Engineer: The target is the RNA-binding protein YlmH from Clostridia, possibly just one domain of it: MTREEQMLLKHFNDLSERAYYQNRPCFTDFLDMNAQSLLLQFFKGPIAPVLYGGYDFAERKIAIFSETPVDSPVCWLEIGPTYPKYAEKLGHRDFLGSILGLGLERSCIGDLLIEESTARVLCLERVRDFIIQELTQVKHTNVQAKVIEIPERVARPKFETICGTVNSLRLDAVISLAFHLSRSQSCGLIESGQVYINSRLNTSNGATLKDGDMISVRHKGKFIFSDSKNKSKKNKCIVEIHKYV

The starting minibinder is: SARFERALRNDLRQSEQRVGPLETLLRAAREAGDDEDRIEALEVMLEQAREAAAAARRRVERYLQ

The predicted pose of the binder on its target:
Amino acid sequence: MTREEQMLLKHFNDLSERAYYQNRPCFTDFLDMNAQSLLLQFFKGPIAPVLYGGYDFAERKIAIFSETPVDSPVCWLEIGPTYPKYAEKLGHRDFLGSILGLGLERSCIGDLLIEESTARVLCLERVRDFIIQELTQVKHTNVQAKVIEIPERVARPKFETICGTVNSLRLDAVISLAFHLSRSQSCGLIESGQVYINSRLNTSNGATLKDGDMISVRHKGKFIFSDSKNKSKKNKCIVEIHKYV
Amino acid sequence: SARFERALRNDLRQSEQRVGPLETLLRAAREAGDDEDRIEALEVMLEQAREAAAAARRRVERYLQ
């Protein structure tokens, strides 16, 4: 466990203790999947967290530490072109970049669900009004943001589940398992800059994966990695892969 | 509030949703005579999924008492 991870876990425990002793709810900002895995695996506080990201199958979630009912501080925004007729195509990177360009921390922003040139964005209540007021442009397109209610239907991802074994929790080995590639093919993809761990470029073949990591491979797909923490009878790591289909 | 209860029930639903696919895969793998390492991996992951779902269910039940 890294020093950063140890500090994060201490923060979770402190929030749980604060919620318990002050008898009031405490919340984290949005956690990526790695932080959620850390919380679920090592948490020791007096109040167990509830994870919530604004909808079923959210990847980014806050942790709620409360023994009593409480309203979630997670809000939905819809951000779209002011004049859609000639709007350029806008993607996830464009929206996220413009939002963070306002000076906001990534931790204030949950999942972004993009359709055409419109984004439905999860955010913390404390930054909701600021985004509505200040976000006027994404890339070269004028946009406006508004609060929306929880969409009645959010596209649910479909997964192919792959269970198997690897000698170690290396990025190259796990990609080979997930996509039925030779180790050499997987190394080539990683070294050529086509692989992202939790949305961050990684070019190290031997990067150690953690439970809950999301791996994206350009032109092949993405998957969520699960480490069982168990070894097979042949002393191999037992793993589960949820590949988006 | 209704939002917090929904968050608890959502967590339970997600945990339970992992179990069925693993049961189906394990049954199919056994019927097909798949590799012993794959069958073992499926057995381990299924047991863990069942334990996680049971823990999530106990949390919901304790909260609603």

Analyst: All structures and binding effects here are computed by a model, not measured.

Engineer: What does A7M do in the first round?

Analyst: Computed binding stays about level. In the binder's first helix, methionine rests on target Y52 just as alanine does, so its extra length finds no new partner. Binder R38 also loses a hydrogen bond to the backbone of target C163. The starting design remains the baseline.

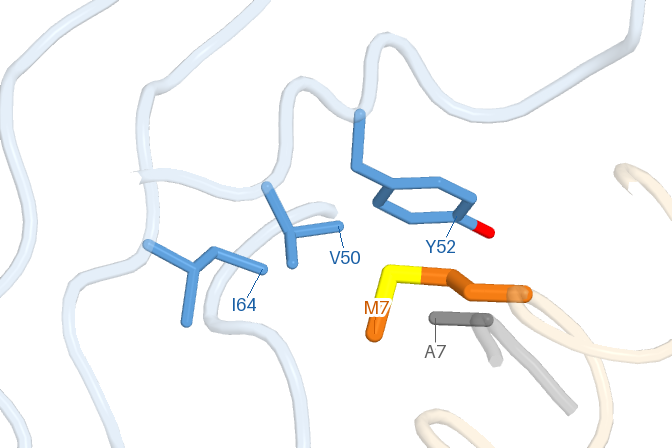
A7M beside target V50, Y52 and I64, with the old side chain gray, the new one orange and target residues blue. Each close-up shows one of several predicted models, with close polar atoms joined by dashes; the text follows the consensus of the predictions, so the two can differ.

Engineer: What about S1E, R38H and Y63P together?

Analyst: Computed binding goes down, so they are dropped. In the baseline, binder S1 and R38 hydrogen-bond to target D71 and the C163 backbone, respectively, while binder Y63 lies against target P69. The mutant has no reliable pose. Glutamate might repel D71 and proline might disturb the second helix, but the effects can't be separated.

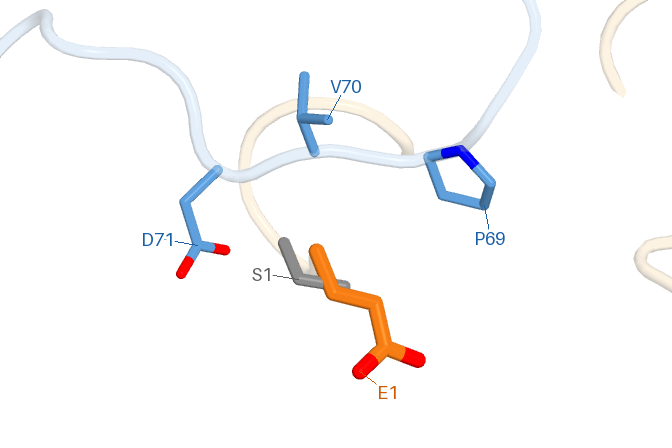
S1E with target P69, V70 and D71.

Engineer: And R59M, in the second helix?

Analyst: There is no real change in computed binding. Neither arginine nor methionine keeps steady contact with the target, which may be why removing the charge matters little. The baseline stands.

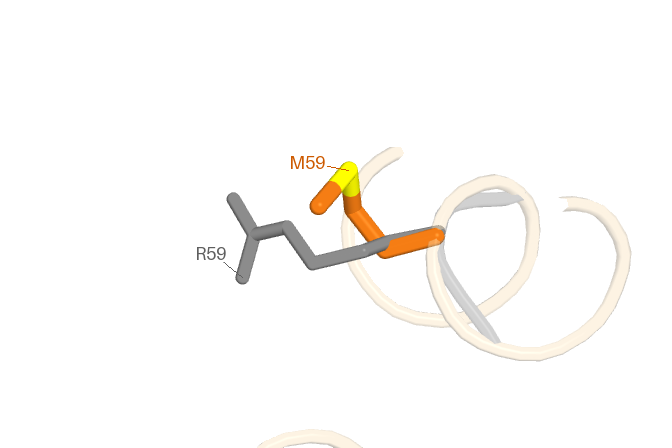
R59M, with the old binder overlaid on the new pose and no target residue near enough to draw.

Engineer: How does V44I fare?

Analyst: It lowers computed binding and isn't kept. Valine, on the second helix, sits against target N230 and I238. Isoleucine is only a carbon larger, yet the model can no longer place the binder with confidence. The site may have little spare room.

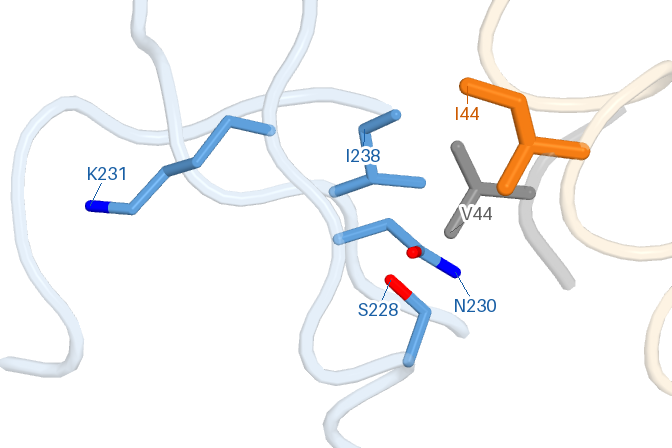
V44I near target S228, N230, K231 and I238.

Engineer: Suppose A7M is combined with N10S and P21N?

Analyst: Computed binding goes up, making this the new baseline. Binder M7 now reaches target I64 and S72 as well as Y52. Binder S10 hydrogen-bonds to target D56, where asparagine only packed. Binder N21 grazes target T161, whereas proline had no steady contact, and removing proline may steady the first helix. Binder Q14 also gains contact with target F57, though Q48 loses its hold on target S228. A7M alone was neutral, and no single mutation can take the credit.

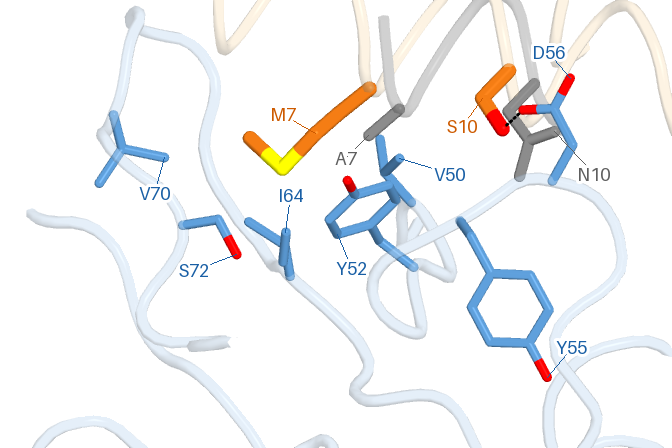
A7M and N10S with target V50, Y52, Y55, D56, I64, V70 and S72.

Engineer: Next round: E36A, A41L and Q48D, all in the second helix?

Analyst: Computed binding falls sharply, and the baseline is unchanged. Binder E36 has no steady partner and Q48 only brushes the target, but A41 fits against target C163 and G164. Leucine could be too bulky there, though with grouped mutations and no dependable pose, that is a guess.

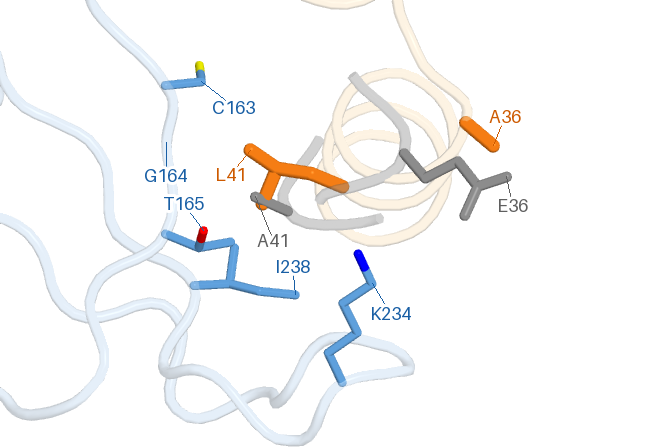
A41L and E36A with target C163, G164, T165, K234 and I238.

Engineer: What happens with S10E, L22Q and E40Q?

Analyst: They bring a large drop in computed binding and are discarded. Binder position 10 trades its hydrogen bond to target D56 for a negative charge beside that aspartate, a plausible source of repulsion. Binder Q22 bonds to target E240, where leucine only grazed C163. Binder Q40 keeps glutamate's bond to the target K233 backbone but loses the packing there. Whichever mutation is responsible, the new hydrogen bond doesn't appear to compensate.

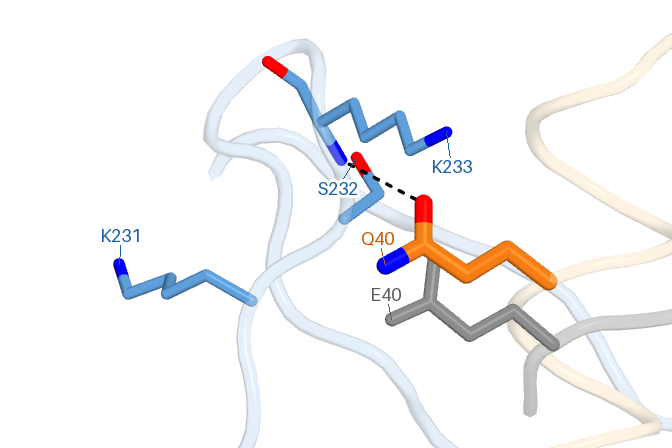
E40Q with target K231, S232 and K233.

Engineer: How about M45F on its own?

Analyst: Computed binding rises, and F45 joins the baseline. Methionine, on the second helix, touches target C163 and S228. Phenylalanine leaves C163 and spreads across target S226, S228, I238, V239 and E240, while binder Q48 regains its bond to the S228 backbone. A broad, rigid ring probably covers this strand surface better than a flexible chain.

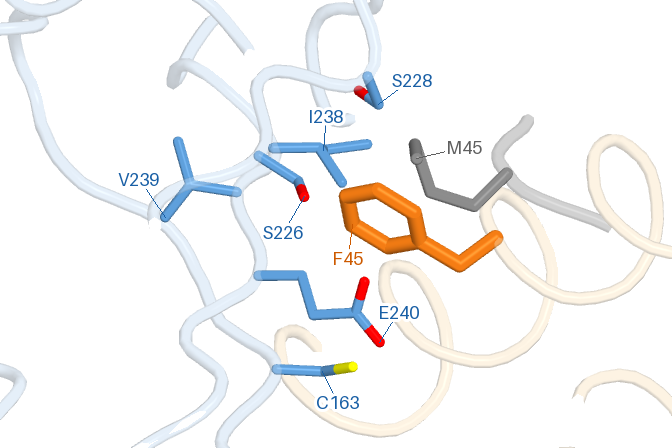
M45F among target C163, S226, S228, I238, V239 and E240.

Engineer: Now R13M, D37R and R38Y?

Analyst: Down goes computed binding, by a wide margin, so none is kept. In the baseline, binder R13 forms a salt bridge with target D56, and binder D37 pairs with target K234 and K236 and hydrogen-bonds to T165. Binder R38 only skims target T161 to C163. The mutant's pose is uncertain, but removing one charge and reversing another beside lysines could explain the loss.

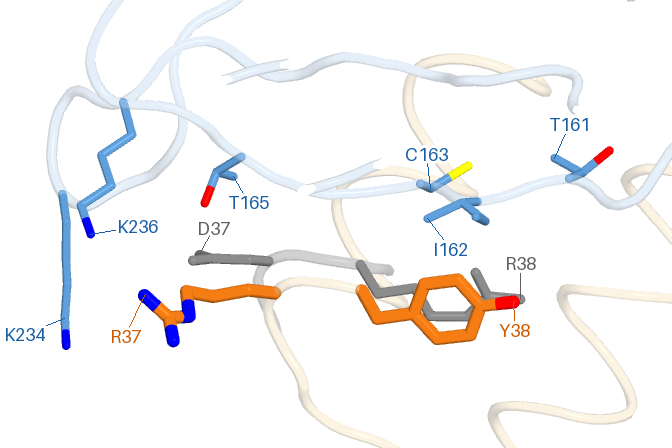
D37R and R38Y with target T161, I162, C163, T165, K234 and K236.

Engineer: What does F45N give?

Analyst: Computed binding goes down, and phenylalanine stays. Asparagine touches target C163 and hydrogen-bonds to the V239 backbone, but gives up the ring's wide footprint. Together with the methionine comparison, this suggests that nonpolar coverage matters more here than a polar bond.

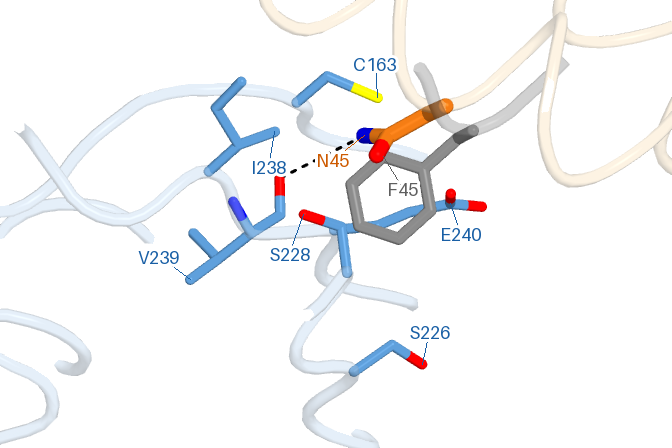
F45N with target C163, S226, S228, I238, V239 and E240.

Engineer: And F4R, L25A and E36H?

Analyst: The set cuts computed binding steeply and is left behind. Binder F4 lies on target P69 and V70, and binder L25 on target T161, but neither replacement holds a contact. Position 36 has no steady partner either way. Binder Q14 also loses its bonds to target F57 and K61. Stripping nonpolar supports may loosen the first helix, though the blame can't be divided.

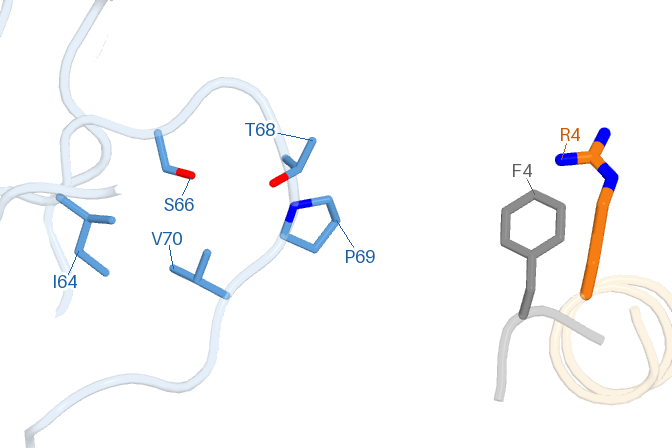
F4R near target I64, S66, T68, P69 and V70.

Engineer: What about E40W alone?

Analyst: Computed binding drops a long way, so glutamate stays. Binder E40 touches target S232 and I238 and hydrogen-bonds to the K233 backbone. Tryptophan lies against S232 and K233 without that bond. This lysine-rich loop may prefer an acid: the earlier E40Q set kept the bond, lacked the charge and also fell, although other mutations cloud that case.

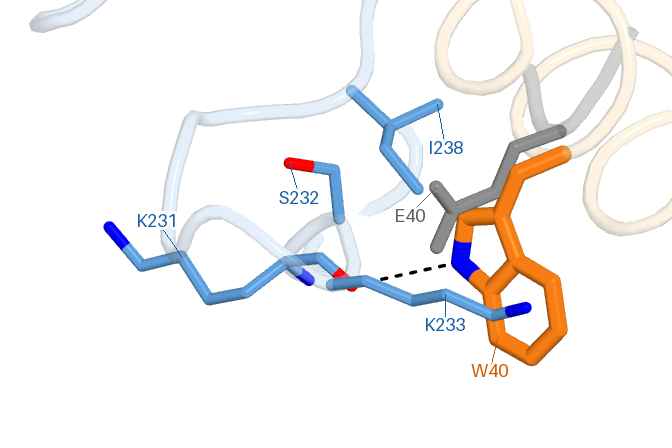
E40W beside target K231, S232, K233 and I238.

Engineer: How do S10N, Q14R and R18L do in the first helix?

Analyst: Computed binding is much lower, and the baseline holds. Binder position 10 loses its hydrogen bond to target D56. Binder R14 still touches target F57 but lacks glutamine's bonds to that backbone and to K61, which may repel it. Binder L18 cannot replace arginine's salt bridge to target E240 or its bond to H242. Any of these losses could contribute.

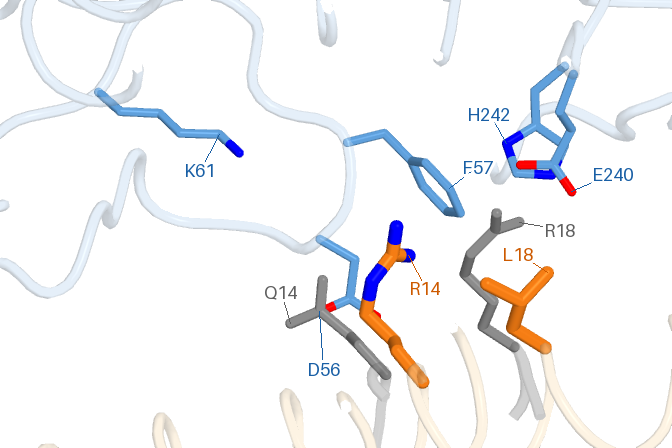
Q14R and R18L with target D56, F57, K61, E240 and H242.

Engineer: What does V44I do on the current baseline?

Analyst: Again computed binding goes down, and valine is retained. This time there is a pose, in which isoleucine only grazes target N230 and I238, where valine sits snugly. Shape seems to matter more than added hydrophobic bulk.

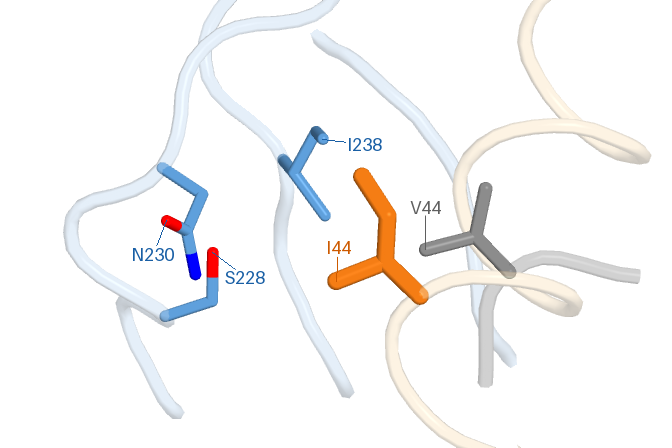
V44I with target S228, N230 and I238.

Engineer: And Q14E?

Analyst: It raises computed binding and becomes the baseline. Glutamate preserves glutamine's packing on target D56 and F57 and its bond to the F57 backbone, while the hydrogen bond to target K61 becomes a salt bridge. Binder S10 also gains contact with target Y52. Adding a complementary charge with almost no change in shape is the likely benefit.

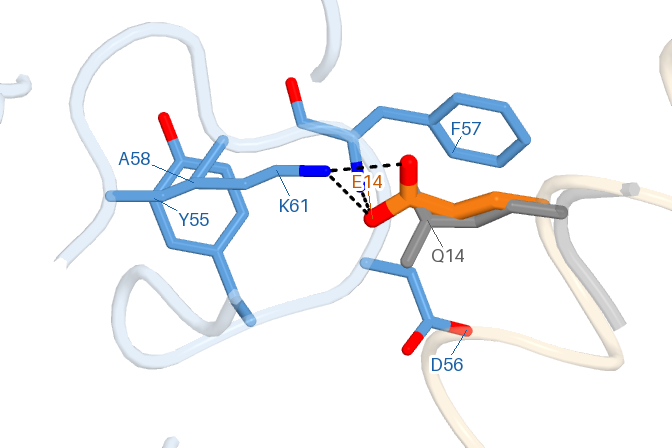
Q14E with target Y55, D56, F57, A58 and K61.

Engineer: Which design is best overall?

Analyst: That one, carrying A7M, N10S, Q14E, P21N and M45F. Its modelled interface is confident, and its computed binding is far above the start: SARFERMLRSDLRESEQRVGNLETLLRAAREAGDDEDRIEALEVFLEQAREAAAAARRRVERYLQ

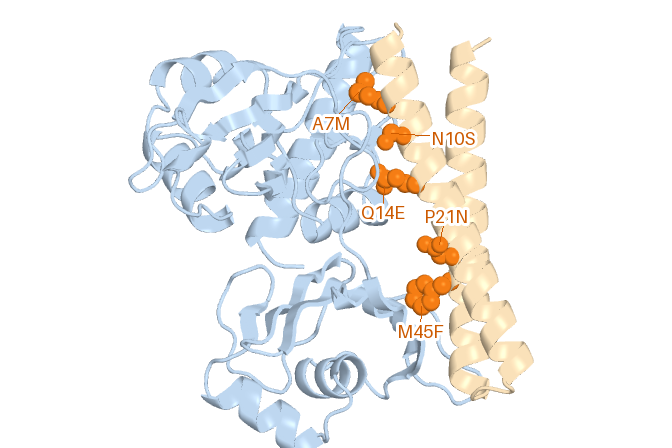
The final complex, with the target pale blue, the binder pale orange and side chains that differ from the start as orange spheres.

Engineer: So what does this target want from a binder?

Analyst: The predictions favor an aromatic ring at binder position 45, over the target strands around S228 and I238, with valine at 44. They favor acids at binder 14, facing target K61, and at 40, by the K233 loop.

Evidence from grouped mutations is less certain. On the binder, it supports nonpolar F4, M7 and L25, a small A41, serine at 10 and arginine at 13 for target D56, arginine at 18 for target E240, and aspartate at 37 for target K234 and K236.

The predictions argue against extra bulk at binder 40 or 44, a small polar residue at 45 and, more tentatively, an acid at 10 or a positive charge at 14 or 37.